# Minibinder replacements against an ArsR family transcriptional regulator

Target, from Actinomycetes: MTTIDPGDHEARLARLEAAVFARPADDDTTTERPDDVPSAAAAGDADTFWALRGLQQRTAELEHGAVLFTGSVVAGGGPVQWQYARATDDLLALGDDPDAAESAGSGPLATAASRLAAIGSPVRLQLLLAVANGTSALADLGELDGIGTTGQVYHHVRVLTAAGWLQPAGRGRVAVPPMRLVPLLVAVAAME

Starting binder: GPTDEEIAEIIKATVERLQREGKPFNALEPEAMKAAGKKFPELSENELWLLYQRGMAKFMDSQQ

Predicted structure:
Amino acid sequence: MTTIDPGDHEARLARLEAAVFARPADDDTTTERPDDVPSAAAAGDADTFWALRGLQQRTAELEHGAVLFTGSVVAGGGPVQWQYARATDDLLALGDDPDAAESAGSGPLATAASRLAAIGSPVRLQLLLAVANGTSALADLGELDGIGTTGQVYHHVRVLTAAGWLQPAGRGRVAVPPMRLVPLLVAVAAME
Amino acid sequence: GPTDEEIAEIIKATVERLQREGKPFNALEPEAMKAAGKKFPELSENELWLLYQRGMAKFMDSQQ
């Protein structure tokens, strides 16, 4: 058996999800029942929800919770470990703050939109991911397939640098700032 | 009480110190949380962690 039928894989995932998320205990259970999910999926292994439980413990006093993203990655610049959380209310407030709309168009929402726009180009995203993967010299970036002319590469690097996705890393070199590497990878993963 | 800006300043100072000492980026959170905990010992572990996340957001926004 050389390959798994994709339909069979989907059915297995659906059954697992049903087993894990099936019932938020709609009976009344008042009895002690810390984990109603049998430990079969977690027998001898880490808890299925180990990351989520950690977030919930840290954010118990937040009425509407938080988003967490974390990475332990090794990329072209070496190992980066990072975690970052934002309260749900803080993120959603970016869209509703009328005082932000009255600033000169340079508040946190405008900054976030500018960062997204900078990587909303296939060519700039390709270039940025190549830098994250270890291609740091501008001359080498100019050799990427489909990247364009030397002048176009320079333009893309300026746009990415102005948006905070790249920083100078020596003569003729750029790098992804370490605190942007995990956010970049999370953004790519979320958009797939 | 302690503000997001005060934490952002601790993070900035920690980044600058780690750079001077040649220490890796991965030391940032442990060192900055330790400094924040010393400055604000009245905060519980969760209160400090939540404040740290807000301070980090403020620091990152200032870095362009």
């Amino acid at each position: 058996m050389t390959t798994i039928d994709p339909g069979d894989h989907e059915a297995r995932l659906a059954r697992l999800e049903a087993a894990v998320f099936a019932r938020p205990a709609d009976d009344d259970t008042t009895t002690e029942r810390p984990d109603d999910v049998p430990s079969a999926a977690a027998a001898g292994d880490a808890d299925t929800f180990w990351a989520l439980r950690g977030l919930q413990q840290r954010t118990a006093e937040l009425e509407h919770g938080a988003v967490l993203f974390t990475g332990s990655v090794v990329a072209g610049g070496g190992p980066v470990q990072w975690q970052y959380a934002r309260a749900t209310d803080d993120l959603l407030a970016l869209g509703d703050d009328p005082d932000a709309a009255e600033s000169a168009g340079s508040g946190p929402l405008a900054t976030a939109a500018s960062r997204l726009a900078a990587i909303g180009s296939p060519v700039r995203l390709q270039l940025l991911l190549a830098v994250a993967n270890g291609t740091s010299a501008l001359a080498d970036l100019g050799e990427l397939d489909g990247i364009g002319t030397t002048g176009q590469v320079y333009h893309h690097v300026r746009v990415l640098t102005a948006a905070g996705w790249l920083q100078p890393a020596g003569r003729g070199r750029v790098a992804v700032p370490p605190m942007r590497l995990v956010p970049l990878l999370v953004a790519v993963a979320a958009m797939e | 009480g302690p503000t997001d800006e005060e934490i952002a300043e601790i993070i900035k100072a920690t980044v600058e110190r780690l750079q001077r000492e040649g220490k890796p980026f991965n030391a940032l959170e442990p060192e900055a949380m330790k400094a924040a905990g010393k400055k604000f010992p009245e905060l519980s572990e969760n209160e400090l962690w939540l404040l740290y996340q807000r301070g980090m957001a403020k620091f990152m926004d200032s870095q362009q």

All structures and binding effects described here come from computer prediction, not laboratory measurement.

## F59Q

Would you expect F59Q to help the starting binder, our first reference, engage the target?

Prediction: No, it should greatly hinder engagement. Binder F59, on helix 3, rests against target M179. With glutamine, the binder cannot be placed reliably. A polar amide probably substitutes poorly for a greasy ring beside methionine.

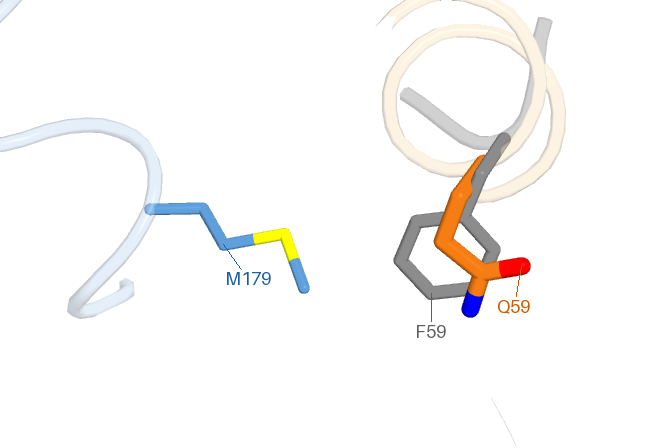
F59Q near target M179, with the old side chain gray, the new one orange and target residues blue. Dashes in these pictures mark polar contacts in a single prediction; the text goes by what most predictions agree on, which may be fewer bonds.

## M56W

What's the verdict on M56W?

Prediction: Strongly unfavourable, with much weaker binding. Binder M56, also on helix 3, nestles against target W82 and Y84. The mutant finds no convincing placement, suggesting that rigid tryptophan is too bulky where flexible methionine fits.

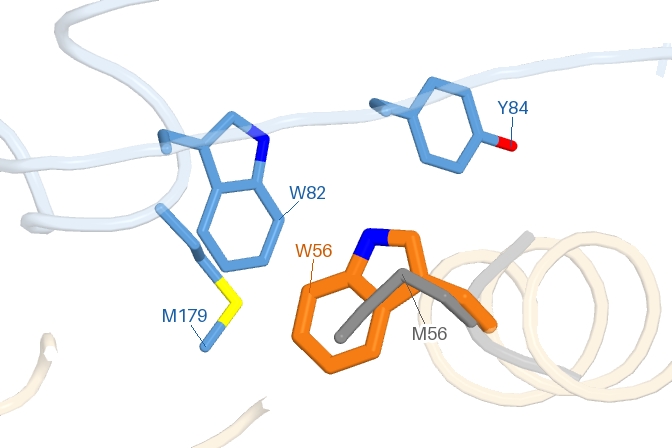
M56W with target W82, Y84 and M179.

## E21D+Q53N+D61F

Would swapping the reference for E21D+Q53N+D61F improve binding?

Prediction: Yes, an improvement, and this becomes the reference. On helix 3, binder D61 only grazes the target, whereas F61 lies against target S106, G107, P108 and T111. Binder N53 preserves glutamine's hydrogen bond to the target A85 backbone, and position 21 stays uninvolved. The ring's added coverage plausibly helps, though no mutant isolates it.

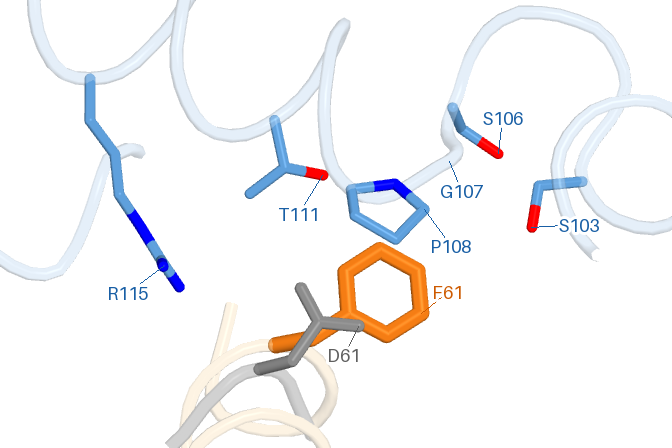
D61F with target S106, G107, P108 and T111.

## F25K+L50R+F61S

How does binding shift, if at all, with F25K+L50R+F61S?

Prediction: It shifts sharply downward. In the reference, binder F25 on helix 2 sits among target V80, W82, P178 and M179, L50 meets target L62, and F61 covers the P108 patch. The mutant has no dependable binding position. Charged or polar groups probably suit these largely nonpolar contacts poorly, but their effects cannot be separated.

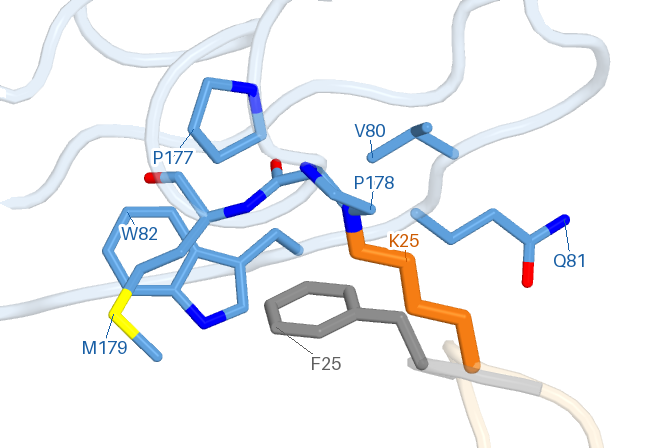
F25K, laid onto the earlier pose, with target V80, W82, P178 and M179.

## L28F+E29Q+M60L

Give me a call on L28F+E29Q+M60L: keep, cut or indifferent?

Prediction: Keep; binding improves, making this the reference. Binder L28 merely brushes target M179, while F28 contacts both M179 and W82. Binder E29 hydrogen-bonds to target Q83; Q29 bonds to its backbone and leans on W82. Binder L60 retains target W82 and Y84 but drops methionine's contacts with M179 and R115. Fuller coverage of W82 may explain the combined gain.

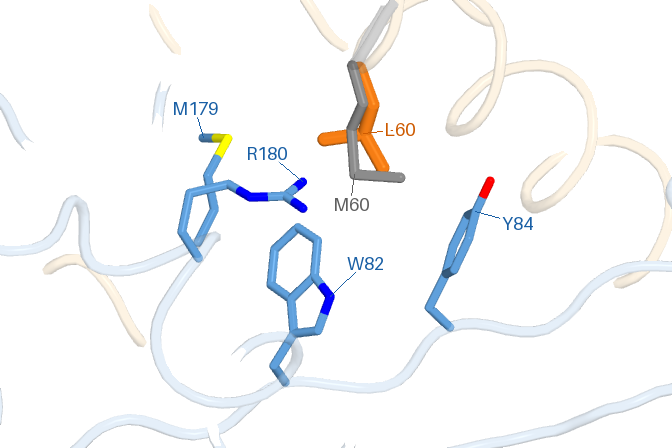
M60L with target W82, Y84, M179 and R180.

## Q29L+A57Y+L60W

Should Q29L+A57Y+L60W help the binder engage the target?

Prediction: No, it should hinder engagement severely. Binder L29 cannot make glutamine's bond to the target Q83 backbone. Binder Y57 adds target Y84 to alanine's R86 contact, and W60 reaches target M179, R180 and P183. However, binder positions 28 and 60 both lose target W82, so the bigger rings may disturb the fit.

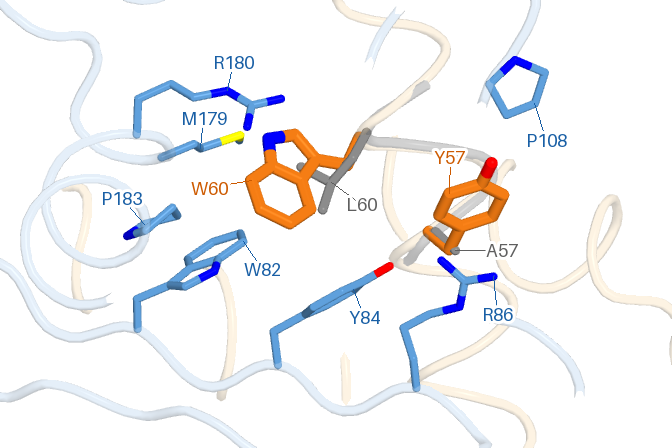
L60W and A57Y with target W82, Y84, R86 and M179, the old binder laid onto the new pose.

## M33Y

What's the verdict on M33Y?

Prediction: Favourable; binding improves, and Y33 joins the reference. Binder M33, on helix 2, has no consistent target contact, and Y33 only skims target R58. The binder repositions: its W49 gains target L55 and its Q64 hydrogen-bonds to target T111, while its N46 loses a bond to R58 and its F61 leaves T111. Tyrosine's own contact explains little, so the benefit may be indirect.

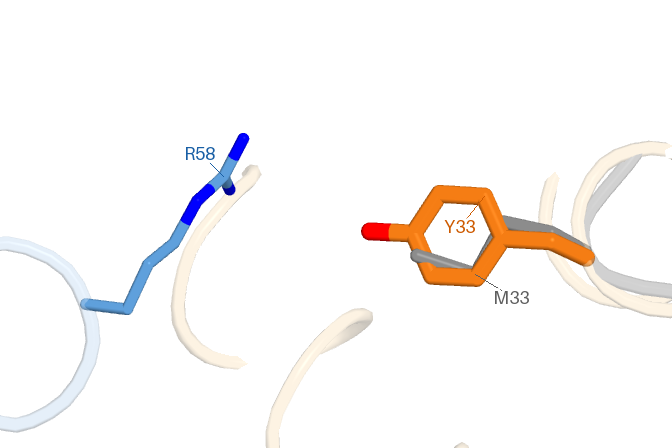
M33Y near target R58, the old binder laid onto the new pose.

## F28Y+A57V+F61Y

Would exchanging the reference for F28Y+A57V+F61Y improve binding?

Prediction: No, a setback. The binder moves, and its Y28 loses phenylalanine's contacts with target W82 and M179. Binder Y61 keeps target P108 but loses G107, while V57 meets target Y84 and R86 as alanine does. The added hydroxyls may be awkward against these surfaces.

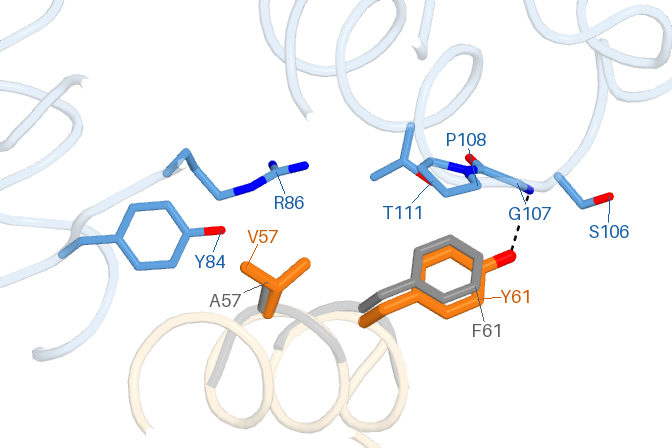
F61Y and A57V with target Y84, R86, G107 and P108, the old binder laid onto the new pose.

## Q19Y+Q29T+Q64I

Which way, if any, does binding move with Q19Y+Q29T+Q64I?

Prediction: Steeply downward. In the reference, binder Q19 is uninvolved, Q29 bonds to the target Q83 backbone, and terminal Q64 bonds to target T111. The mutant's placement is uncertain. Threonine may be too short to replace Q29, and isoleucine's side chain cannot hydrogen-bond.

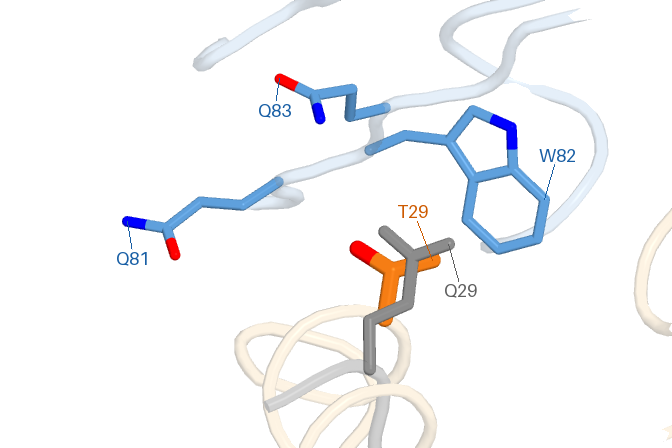
Q29T with target Q81, W82 and Q83.

## F25E+E45V+A57L

Keep, cut or indifferent on F25E+E45V+A57L?

Prediction: Cut; binding worsens greatly. Binder E25 abandons phenylalanine's whole hydrophobic patch, plausibly because it buries charge poorly. Binder V45 touches target R58 without the earlier backbone hydrogen bond, and L57 keeps target R86 but loses Y84. As the binder shifts, its N26 bond to target Q81 and its R54 salt bridge to target D90 disappear.

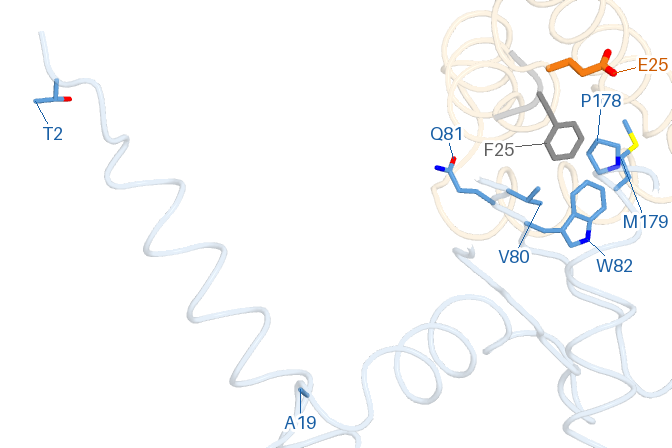
F25E with target V80, W82, P178 and M179.

## N46Q

Would you expect N46Q to help engagement?

Prediction: No, it should be a major hindrance. Binder N46, on helix 3, hydrogen-bonds to the target Q57 backbone. Q46 still touches target R58 but misses that bond, and the repositioned binder also loses its E45 backbone bond to R58. The amide is the same, so the extra carbon probably spoils the geometry.

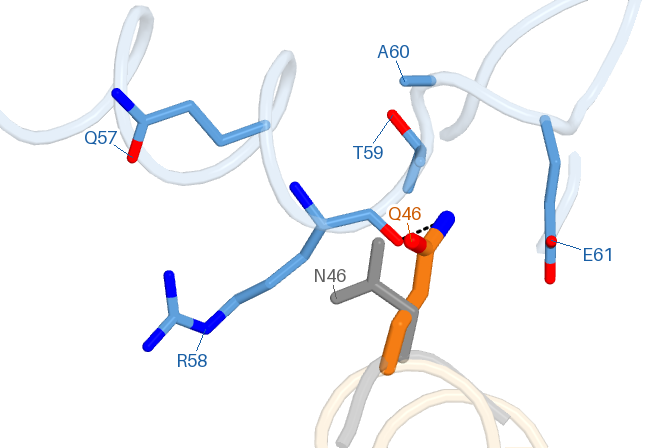
N46Q with target Q57, R58 and T59.

## E6D+V15Y+A27D

What's the verdict on E6D+V15Y+A27D?

Prediction: Favourable, with stronger binding; this becomes the reference. On helix 1, binder V15 makes no lasting target contact, but Y15 reaches target M179. Binder positions 6 and 27 remain uninvolved. The pose adjusts, and binder L50 loses target E61. Extra cover for M179 is a plausible, though unisolated, explanation.

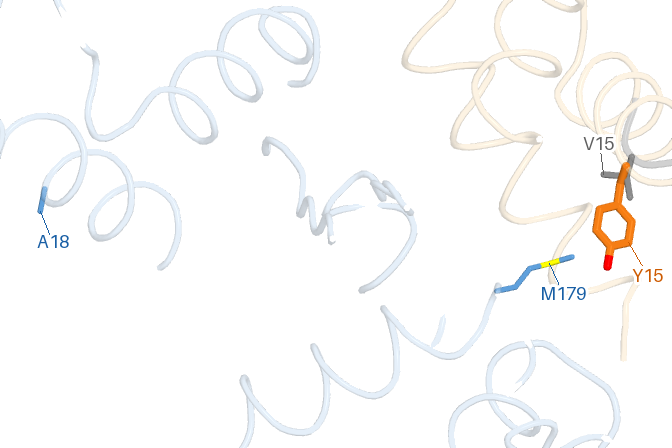
V15Y with target A18 and M179.

## F25M+Q29I+A57K

Would F25M+Q29I+A57K improve binding over the reference?

Prediction: No, a large setback. Binder M25, although hydrophobic, loses phenylalanine's contacts. Binder I29 keeps target W82 but forfeits the Q83 bond, and K57 brings positive charge beside target R86, where alanine is neutral. The binder shifts and loses its salt bridge to target D90. Any of these could contribute.

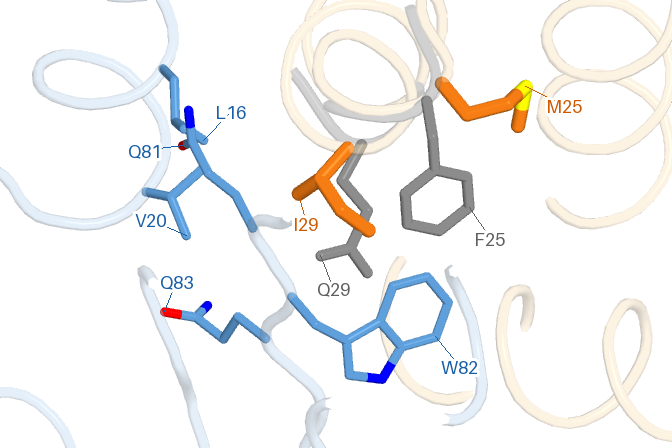
F25M and Q29I with target Q81, W82 and Q83, the old binder laid onto the new pose.

## F25L+Q29L+W49E

How does binding respond to F25L+Q29L+W49E?

Prediction: It falls sharply. Binder W49, on helix 3, spans target L55, R58, T59 and A85, a surface glutamate probably cannot cover. Binder L25 lacks phenylalanine's broad ring, and L29 lacks glutamine's amide. With no trustworthy bound arrangement, the loss cannot be apportioned.

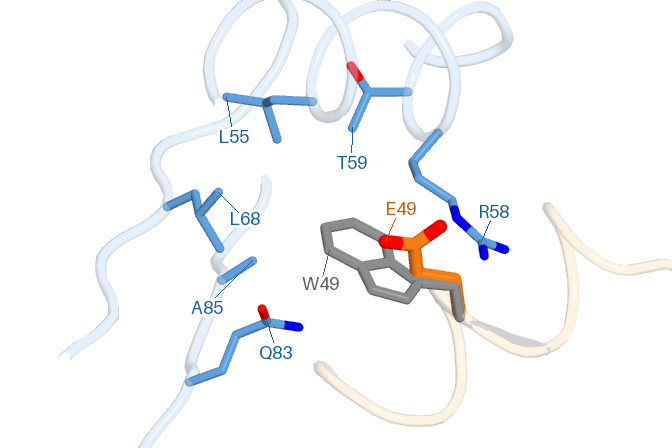
W49E, laid onto the earlier pose, with target L55, R58, T59 and A85.

## Q29V

Your call on Q29V: keep, cut or indifferent?

Prediction: Cut; binding worsens. Binder V29 still touches target W82 but loses the hydrogen bond to the Q83 backbone. This lone replacement suggests that nonpolar contact is insufficient here, consistent with the setbacks involving leucine and isoleucine.

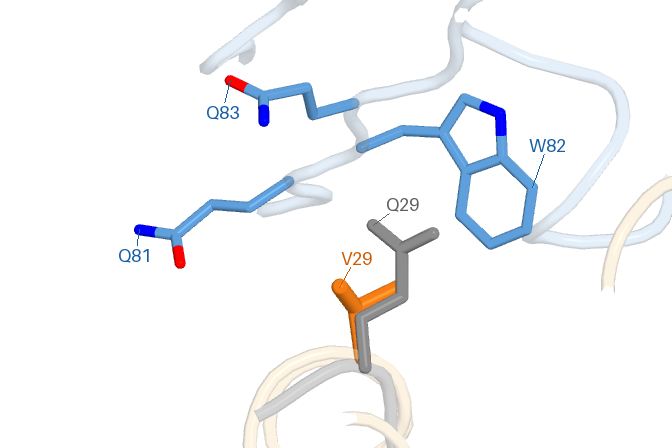
Q29V with target Q81, W82 and Q83.

## What this target wants from a binder

The best design, predicted to bind far better than the start, carries E6D+V15Y+E21D+A27D+L28F+E29Q+M33Y+Q53N+M60L+D61F.

Final binder: GPTDEDIAEIIKATYERLQRDGKPFNDFQPEAYKAAGKKFPELSENELWLLYNRGMAKFLFSQQ

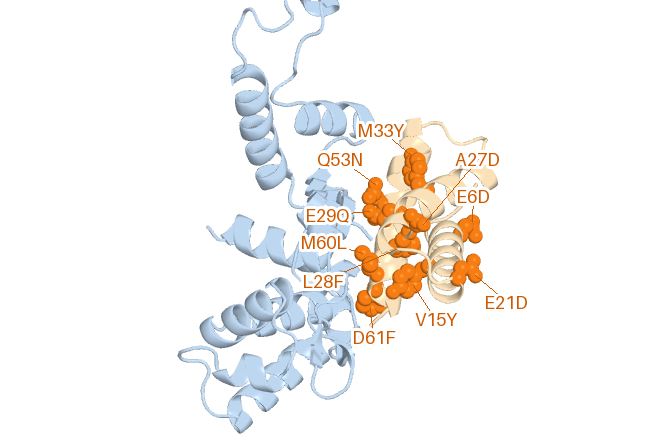
The final complex, target pale blue and binder pale orange, with side chains that differ from the start as orange spheres.

The predictions favour hydrophobic cover for target W82, Y84 and M179: rings at binder Y15, F25, F28 and F59, with slimmer side chains at M56 and L60. Binder W49 and F61 cover the target's R58 and P108 patches, and tyrosine at 33 seems to help indirectly.

They also favour amides of suitable length facing the target backbone: binder N26 to P79 and Q81, Q29 to Q83, N46 to Q57, and N53 to A85. Binder R54 supplies a salt bridge to target D90.

Single replacements argue against glutamine at binder 46 or 59, tryptophan at 56 and valine at 29. Combined replacements suggest, less firmly, avoiding the loss of F25 or W49, hydroxyls at 28 and 61, tryptophan at 60, and bulk or positive charge at 57.